# Nanobody mutations at a zinc ribbon protein's surface

A loop proline, with a methionine beside it and an aspartate two residues away, marked the site on the target, a putative zinc ribbon domain-containing protein from Bacteroidota. All structures and binding effects here were computed, so experiments might show something different.

Target sequence: MENKIICQSCGMPLDTEAVKGTEKNGLKSNEYCKYCYEDGTFKNPKMNLEDMENNVKNQMKKLELHEYAIQKAVNILPALKRWKSN

Starting nanobody: QVQLVESGGGSVQAGGSLRLSCAASGRTFEEYWMAWFRQAPGKERENVAVIRWSDRTTYYAESVKGRFTISRDNAKNTVYLQMNSLKPEDTAVYYCAALGLIDFKGGNPDGKLYWGQGTQVTVSS

The predicted pose of the binder on its target:
Amino acid sequence: MENKIICQSCGMPLDTEAVKGTEKNGLKSNEYCKYCYEDGTFKNPKMNLEDMENNVKNQMKKLELHEYAIQKAVNILPALKRWKSN
Amino acid sequence: QVQLVESGGGSVQAGGSLRLSCAASGRTFEEYWMAWFRQAPGKERENVAVIRWSDRTTYYAESVKGRFTISRDNAKNTVYLQMNSLKPEDTAVYYCAALGLIDFKGGNPDGKLYWGQGTQVTVSS
């Protein structure tokens, strides 16, 4: 899928309603997944960019995906909305 | 919480084909990655193929690219592995696996890997 919406915190594809997080008013988020974001706030507010990079890497390693694919997924994180400021 | 049951293993001559099935039960798998792993005698378990449940994105080990195809049937909660052009080195116990993210306290997602019991595939020369 060329035009996927991805979580602006962890890079997870937001391709079904089930994976989307929620805004404070209860509506589904089009920017953040349910593992990162609920009720309008980040569920992991103390996590920094390095922590998220390590988490993504560790999840993909459980599936033994090729290192190139892992690095590609990790390399997009600094540009995501949550991390690119500051 | 998740049960995975493999079937379709057996014996086949080199060059033949087999189709493995993995029936998943217990939970909706919309957020899951499903995978086939295999373990040959005296070797470590290795990933063979992975499919993401929601968009069907696939990855294959180099040793099986072009010969094996992973697929799924949403209505049956079943993942398949079509194995063509089988070689003696494909002989192994094949395991279905599922990786689902777990929502820990504090919102630190982590994956839990669920395993089936395995099905034997034997390829004779």
């Amino acid at each position: 899928m060329e035009n996927k919406i991805i979580c602006q915190s962890c890079g997870m594809p937001l391709d079904t309603e089930a994976v989307k997080g929620t805004e404070k008013n209860g509506l589904k988020s089009n920017e953040y997944c349910k593992y990162c974001y609920e009720d309008g706030t980040f569920k992991n507010p103390k996590m920094n960019l390095e922590d998220m990079e390590n988490n993504v890497k560790n999840q993909m390693k459980k599936l033994e995906l090729h290192e190139y694919a892992i690095q590609k997924a990790v390399n997009i994180l600094p540009a995501l909305k949550r991390w690119k400021s500051n | 919480q998740v049960q995975l049951v493999e079937s379709g293993g057996g014996s086949v001559q080199a060059g033949g084909s087999l189709r493995l099935s993995c029936a998943a039960s217990g939970r909706t798998f919309e957020e899951y990655w499903m995978a086939w792993f295999r373990q040959a005698p005296g070797k470590e378990r290795e990933n063979v193929a992975v499919i993401r449940w929601s968009d069907r994105t696939t990855y294959y080990a180099e040793s099986v690219k072009g010969r094996f195809t992973i697929s799924r049937d949403n209505a049956k909660n079943t993942v398949y592995l079509q194995m063509n052009s089988l070689k003696p080195e494909d002989t192994a116990v094949y395991y279905c696996a599922a990786l689902g993210l777990i929502d820990f306290k504090g919102g630190n997602p982590d994956g839990k890997l669920y395993w089936g019991q395995g099905t034997q595939v034997t390829v004779s020369s």

Residues were numbered sequentially along each chain, without an antibody numbering scheme. Each trial mutated the working design, meaning the best nanobody so far, and was compared with it.

## Trial 1: Arg52Tyr

Arg52, in CDR2, had no assignable contacts because the starting nanobody could not be placed reliably on the target. With Arg52Tyr, the complex was predicted to form far more readily, and the mutation was kept. Tyr52 lay against target Pro13, whose nonpolar ring probably suited a hydrophobic neighbour better than a charged one.

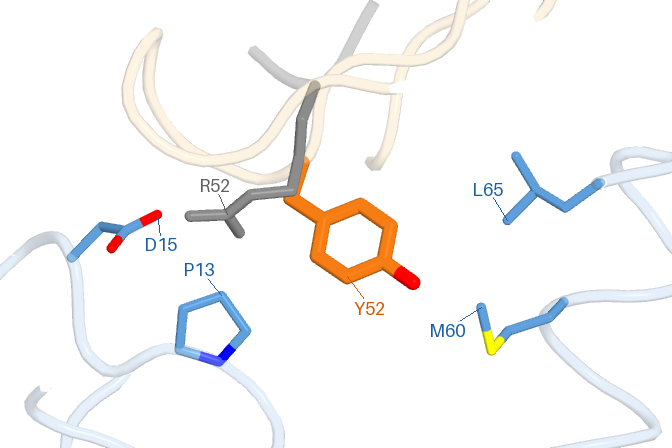
Arg52Tyr, with the old side chain gray, the new one orange, and target Pro13, Asp15, Met60 and Leu65 blue. In every panel, a dashed line is a polar contact in that particular model; the text counts only contacts that most of the models share.

## Trial 2: Tyr52Trp and Leu113Asp

Tyr52 rested on target Pro13, while Leu113 in CDR3 grazed target Lys62 and Leu63. The prediction for the pair: a worse binder. Trp52 only brushed target Met12 and Pro13, and Asp113 formed a salt bridge with Lys62. Hydrogen bonds appeared elsewhere, but binder Val50, Trp53 and Ser54 lost packing, suggesting that the larger ring unsettled CDR2.

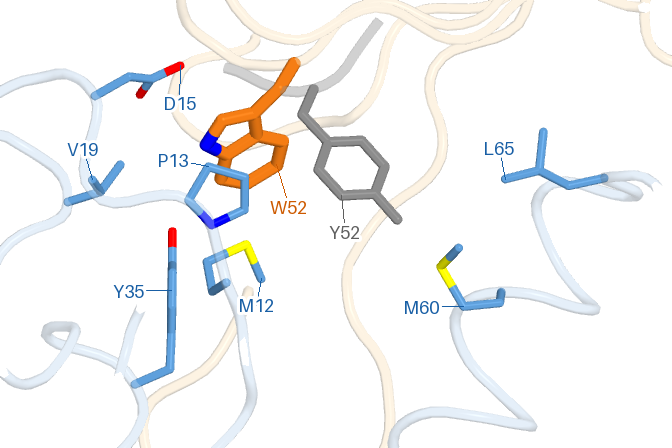
Tyr52Trp beside target Met12, Pro13 and Asp15.

## Trial 3: Tyr59Leu and Lys105Ile

Tyr59 in CDR2 covered target Leu65 and Ala69, and Lys105 in CDR3 had no regular partner. After both mutations, the nanobody was predicted to hold on more loosely than the working design. Leu59 reached only Leu65, and Ile105 met target Met47, while binder Phe104 came off target Tyr35 and Cys36. Either loss may have outweighed the gain.

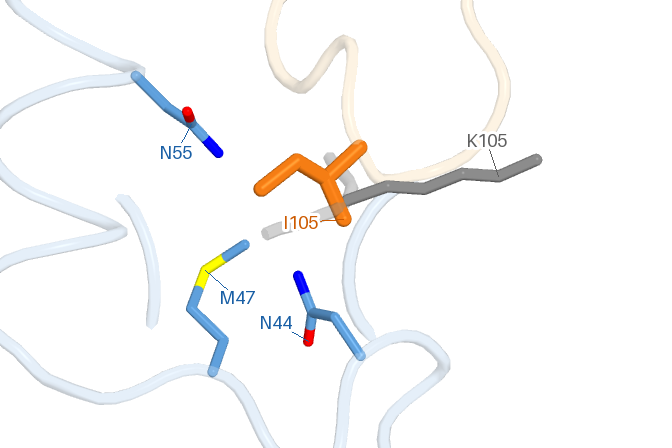
Lys105Ile near target Asn44, Met47 and Asn55.

## Trial 4: Ser54Gly

Ser54 in CDR2 sat against target Asp15 and hydrogen-bonded to it. With glycine in its place, the target was expected to be held far more weakly. No reliable binding arrangement remained. Glycine removed a hydroxyl well suited to a carboxylate and may also have made the loop too flexible.

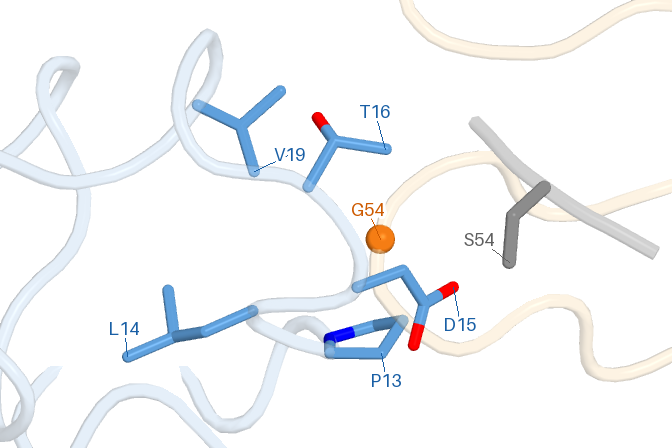
Ser54Gly near target Pro13, Asp15 and Thr16.

## Trial 5: Leu113Tyr

Leu113 made only glancing contact with target Lys62 and Leu63. The predicted consequence of tyrosine there was much worse binding. The nanobody could no longer be placed with confidence. The rigid ring may not have fitted, though such light contacts did not explain so large an effect.

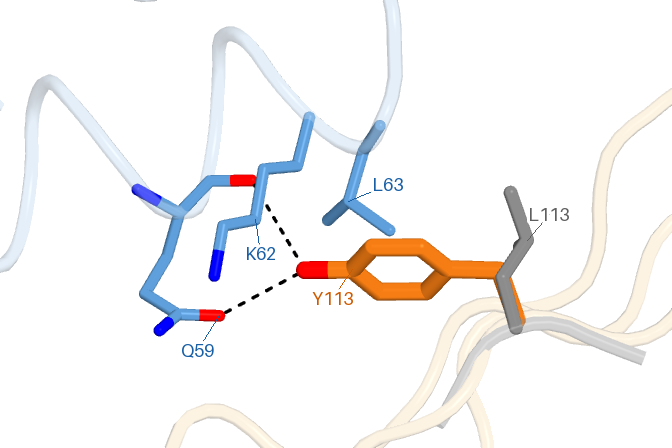
Leu113Tyr beside target Gln59, Lys62 and Leu63.

## Trial 6: Leu101Tyr, Ile102Val and Pro109Ala

In CDR3, Leu101 packed against target Met12, Tyr35 and Gln59, Ile102 grazed Tyr35, and Pro109 lay on target Asn55. With all three mutations, the complex was predicted to form more readily, and they were carried forward. Tyr101 kept leucine's partners and added target Cys10. Val102 still grazed Tyr35, Ala109 had no steady contact, and binder Phe104 left Tyr35. The tyrosine's broader face plausibly helped, but was not tested alone.

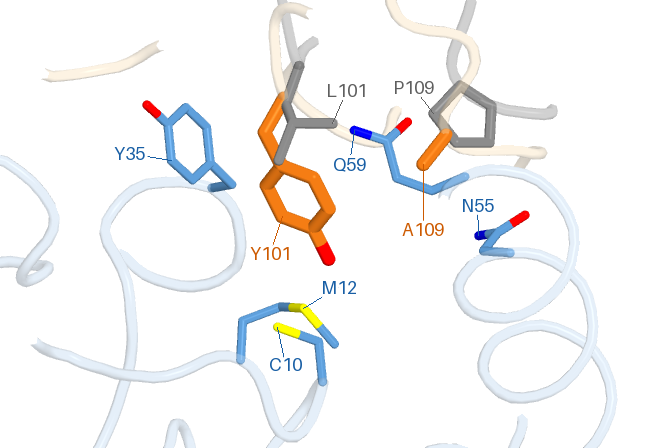
Leu101Tyr and Pro109Ala with target Cys10, Met12, Tyr35, Asn55 and Gln59.

## Trial 7: Tyr101Gly and Asn108Ser

Tyr101 spanned target Cys10, Met12, Tyr35 and Gln59, whereas Asn108 in CDR3 lacked a consistent partner. After these mutations, the modelled grip was looser than the working design's. Gly101 only skimmed Tyr35 and Gln59, and Ser108 brushed target Asn55. Binder Val102 and Phe104 settled on Tyr35 and Cys10 respectively, apparently without making up for the missing ring.

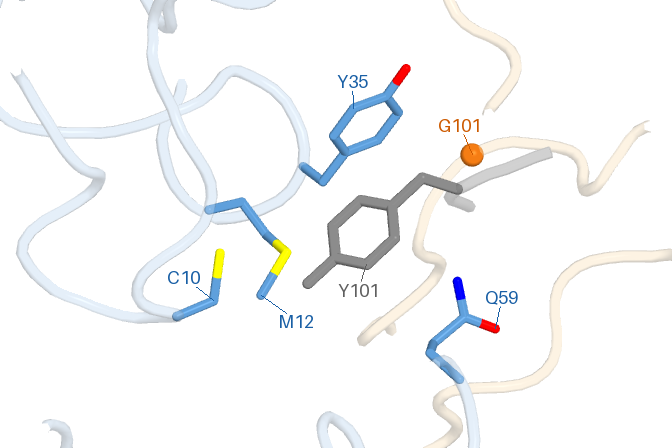
Tyr101Gly with target Cys10, Met12, Tyr35 and Gln59.

## Trial 8: Asp55Asn and Gly107Arg

Neither Asp55 in CDR2 nor Gly107 in CDR3 touched the target steadily. With the pair in place, a weaker hold was expected. Binder Asn55 remained unengaged, while Arg107 formed a salt bridge with target Asp51 and a backbone hydrogen bond to target Asn55. These added contacts did not explain the decline.

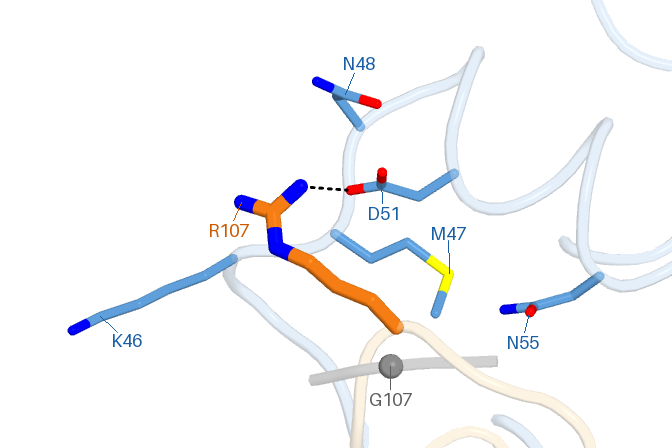
Gly107Arg near target Met47, Asp51 and Asn55.

## Trial 9: Tyr52Gly and Leu113Tyr

Tyr52 now lay against target Met12 and Pro13, and Leu113 still grazed target Lys62 and Leu63. Predicted binding worsened greatly with these mutations, leaving no dependable pose. Leu113Tyr had done the same alone, so the trial said little about glycine at position 52.

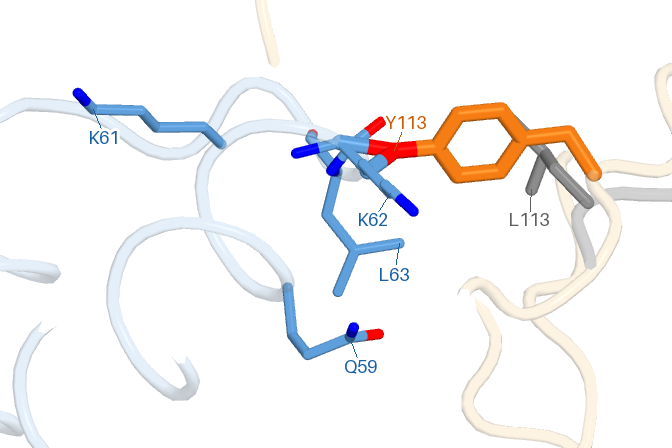
Leu113Tyr near target Gln59, Lys61, Lys62 and Leu63.

## Trial 10: Gly100Leu and Phe104Ser

In CDR3, Gly100 brushed target Gln59, and Phe104 nestled among target Cys36, Asn44, Met47, Met52 and Asn55. With both replaced, the complex was predicted to form more readily, and this became the working design. Leu100 still only brushed Gln59, Ser104 lightly touched Met47 and Asn55, and binder Arg56 gained a hydrogen bond to the backbone of target Asn3. The phenylalanine's packing seemed dispensable, although the contacts gave no clear reason for the gain.

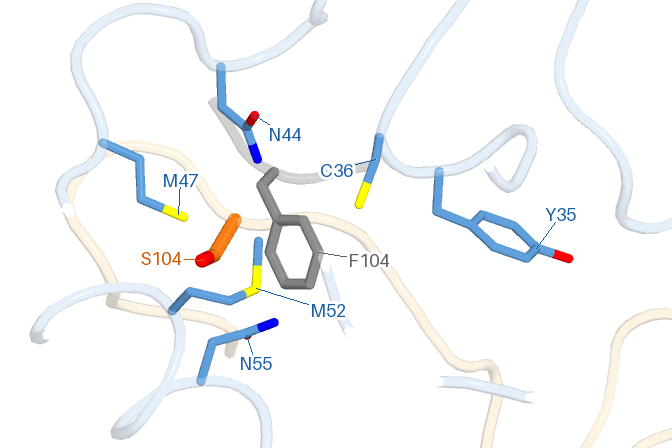
Phe104Ser among target Cys36, Asn44, Met47, Met52 and Asn55.

## Trial 11: Thr57Ser and Leu99Tyr

Thr57 in CDR2 hydrogen-bonded to target Lys4 and Asp15 and leaned on Pro13. Leu99 in CDR3 lay along target helix residues Gln59, Lys62 and Leu63. After both mutations, the predicted hold was far looser, with no trustworthy placement. Tyrosine may have crowded the helix, or threonine's methyl group may have been needed for packing.

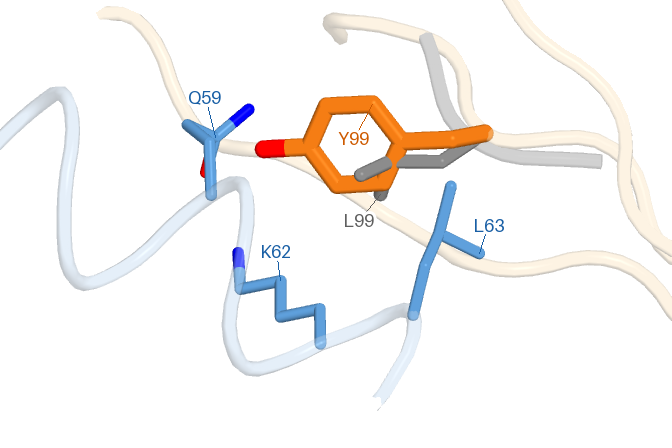
Leu99Tyr beside target Gln59, Lys62 and Leu63.

## Trial 12: Trp53Met and Thr57Val

Trp53 in CDR2 covered target Met12, Pro13, Val19 and Tyr35, while Thr57 bonded to target Lys4 and Asp15. With these substitutions, the target was expected to be held far more weakly. Met53 retained only Met12 and Val19. Val57 still rested on Pro13 but, lacking a hydroxyl, lost the hydrogen bonds. Binder Trp33 and Arg56 also lost contacts, and a new salt bridge from binder Arg45 to target Glu64 apparently could not compensate.

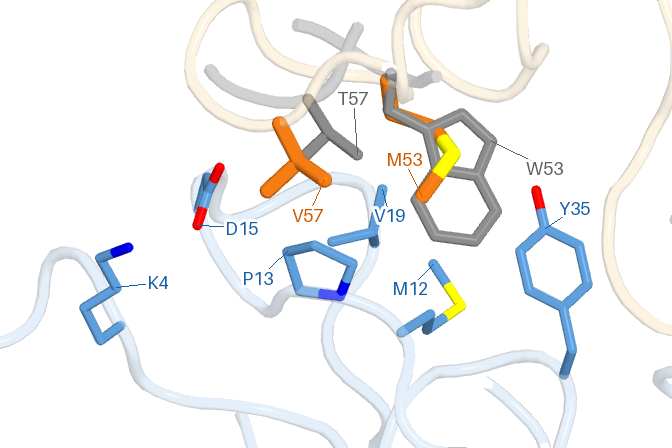
Trp53Met and Thr57Val with target Lys4, Met12, Pro13, Asp15, Val19 and Tyr35.

## Trial 13: Tyr52Leu, Tyr59His and Gly107Asp

Tyr52 touched target Met12, Pro13 and Leu65, Tyr59 covered target Leu65 and Ala69, and Gly107 grazed target Met47. The computed consequence of changing all three was much worse binding. Leu52 had no steady partner, His59 kept tyrosine's contacts, and Asp107 formed a salt bridge with target Lys43. The nanobody shifted, gaining contacts elsewhere but losing packing at its Trp33 and Trp53, which may have been the greater cost.

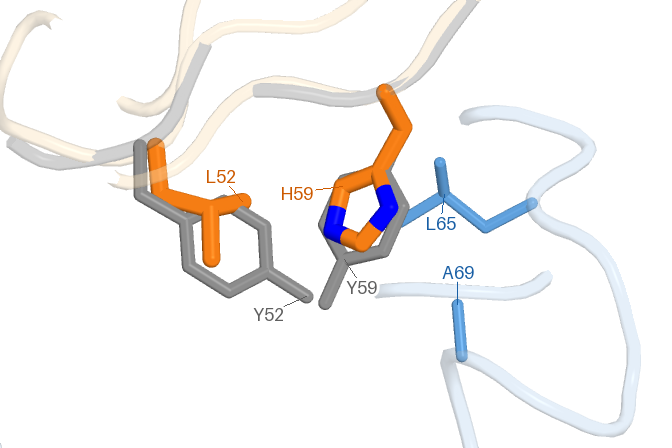
Tyr59His and Tyr52Leu with target Leu65 and Ala69.

## Trial 14: Ser54Asn and Ala109Arg

Ser54 bonded to target Asp15, and Ala109 by now rested on target Gln59. The prediction for this pair: a far worse binder. Asn54 preserved the hydrogen bond, while Arg109 reached target Cys10, Met12 and Tyr35. Binder Trp33, Tyr52 and Arg56 lost contacts. A bulky charge in that largely nonpolar patch was a plausible cause, though asparagine could have contributed.

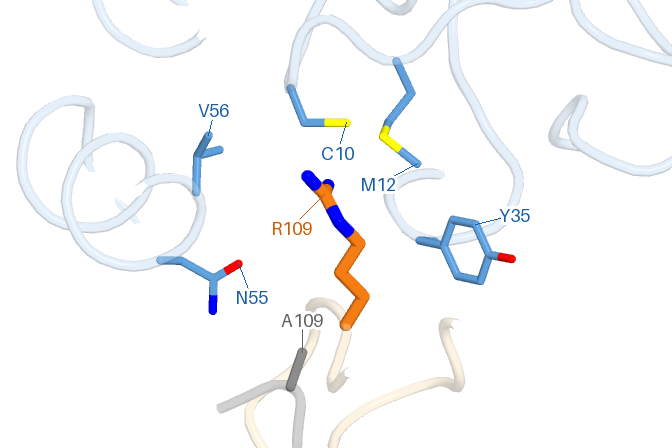
Ala109Arg near target Cys10, Met12 and Tyr35.

## Trial 15: Tyr52Phe, Thr57Lys and Ala109Asn

Tyr52 lay on target Met12, Pro13 and Leu65, Thr57 bonded to target Lys4 and Asp15, and Ala109 touched target Gln59. After these mutations, the nanobody was predicted to hold on far more loosely. Phe52 lost Leu65, Asn109 disengaged, and binder Tyr101 left Met12. Lys57 kept only packing against Pro13, as valine had, again suggesting that threonine's hydrogen bonding mattered.

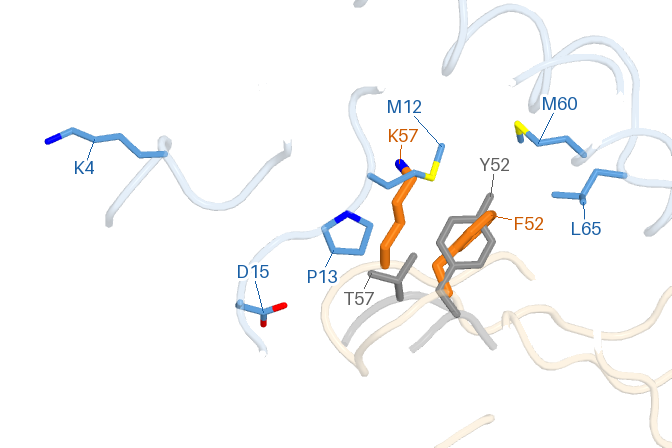
Tyr52Phe and Thr57Lys with target Lys4, Met12, Pro13, Asp15 and Leu65.

## Trial 16: Glu30Ile, Val50Tyr and Trp53Leu

Glu30 in CDR1 skimmed target Ala18 and Val19, Val50 in CDR2 met target Leu63 and Leu65, and Trp53 spanned target Met12, Pro13, Val19 and Tyr35. With all three replaced, a far weaker hold was expected, and no convincing pose emerged. Leucine probably covered less surface than tryptophan, and tyrosine may have overfilled valine's space.

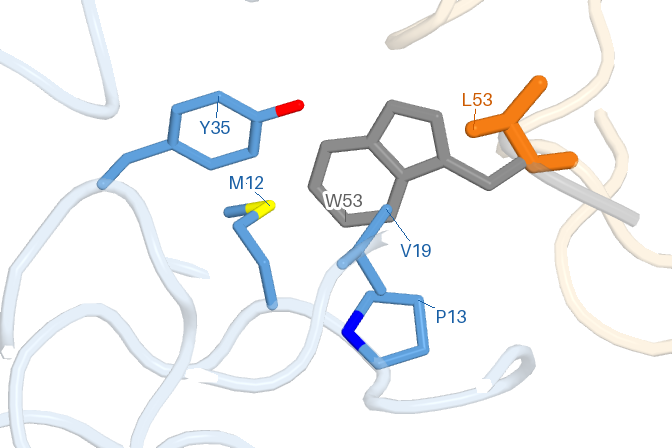
Trp53Leu with target Met12, Pro13, Val19 and Tyr35.

## Trial 17: Ala35Met and Ser54Pro

Ala35 in CDR1 lightly touched target Leu63, and Ser54 bonded to target Asp15. Predicted binding worsened sharply with the pair, and the nanobody's position became uncertain. Proline, like glycine, could not offer Asp15 a side-chain hydrogen bond, although loop distortion or crowding by methionine was also possible.

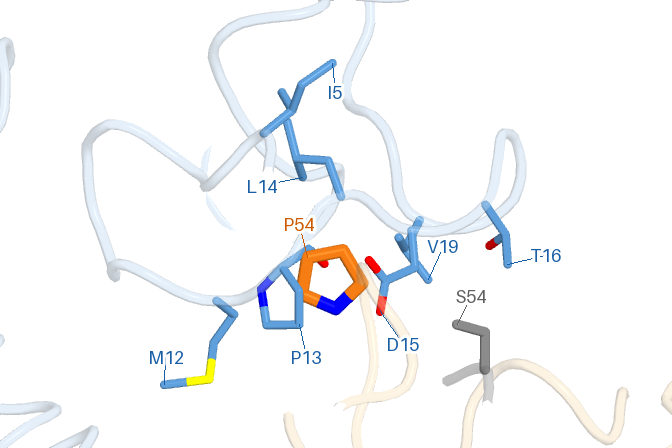
Ser54Pro near target Pro13, Leu14 and Asp15.

## Trial 18: Tyr52Glu and Ser104Lys

Tyr52 packed against target Met12, Pro13 and Leu65, and Ser104 grazed target Met47 and Asn55. With both charges introduced, the complex was predicted to form less readily. Glu52 found no steady partner, while Lys104 lay on target Tyr35 and made a backbone hydrogen bond to target Lys43. Binder Trp33 and Trp53 lost packing, and binder Arg56 approached the like charge of target Lys4. Glutamate probably suited the nonpolar patch poorly.

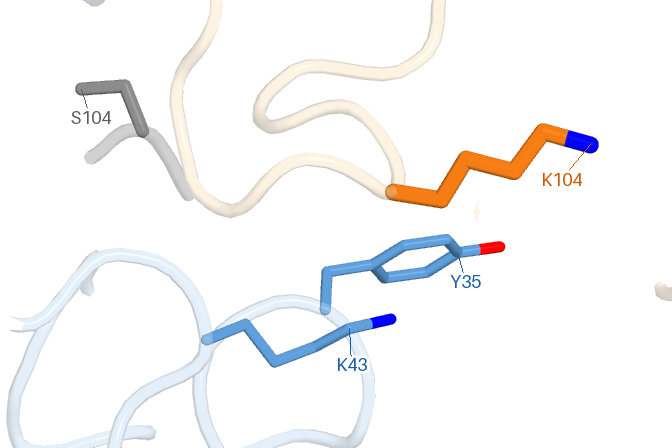
Ser104Lys with target Tyr35 and Lys43.

## Trial 19: Tyr52Leu and Ser104Asn

Tyr52 again started on target Met12, Pro13 and Leu65, with Ser104 beside target Met47 and Asn55. The prediction for these two: a better binder, and both were kept. Leu52 rested on Pro13 alone, and Asn104 had no lasting contact. Binder framework residue Asn47 gained packing against target Glu64, while binder Arg56 lost its bond to target Asn3. The contacts did not clearly explain the gain, but position 52 evidently needed no aromatic ring.

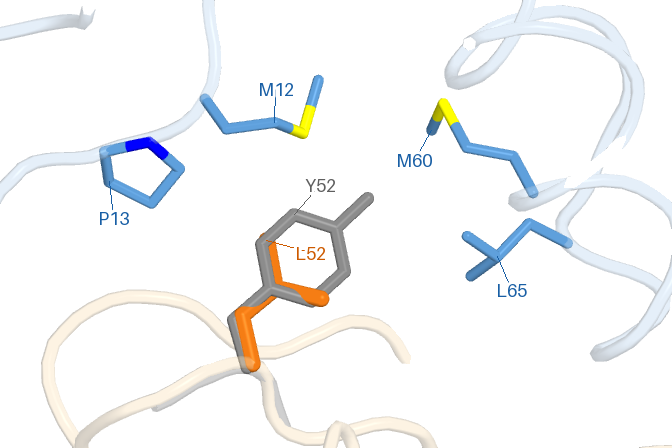
Tyr52Leu with target Met12, Pro13, Met60 and Leu65.

## The resulting design and the target's preferences

The best design came from trial 19 and carried Arg52Leu, Gly100Leu, Leu101Tyr, Ile102Val, Phe104Asn and Pro109Ala. It was predicted to bind far better than the start, with a confidently modelled interface.

Final nanobody: QVQLVESGGGSVQAGGSLRLSCAASGRTFEEYWMAWFRQAPGKERENVAVILWSDRTTYYAESVKGRFTISRDNAKNTVYLQMNSLKPEDTAVYYCAALLYVDNKGGNADGKLYWGQGTQVTVSS

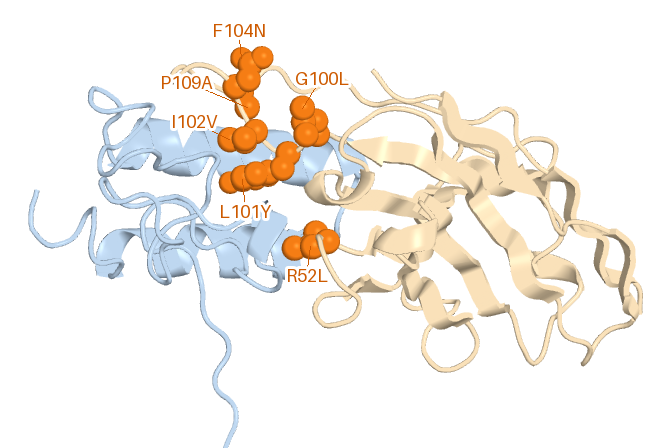
The final complex, with the target pale blue, the binder pale orange, and side chains that differ from the start as orange spheres.

The predictions favored hydrophobic cover around target Met12, Pro13 and Tyr35. On the binder, that meant large aromatics at Trp53 and Tyr101, and leucine or tyrosine at 52. Beside this patch, target Asp15 was best served by the small hydroxyl side chains of binder Ser54 and Thr57.

The target stretch from Gln59 to Ala69 was covered mainly by aromatic and aliphatic binder residues: Trp33, Phe37, Val50, Tyr59 and Leu99. Binder Glu31 added a salt bridge to target Lys34, and binder Asn47 and Gly111 hydrogen-bonded to target Leu63 and Lys62 respectively, though none of these three was mutated.

The predictions also favored serine or asparagine at binder position 104, alanine at 109 and leucine at 113. They disfavored charge at 52, glycine or proline at 54, loss of the hydroxyl at 57, smaller side chains at 53 or 101, and tyrosine at 50, 99 or 113. Only Arg52Tyr, Ser54Gly and Leu113Tyr were tested alone, so the other preferences were less certain. Overall, preserving the central packing and the hydrogen bonds to target Asp15 was favored over adding salt bridges around the edge.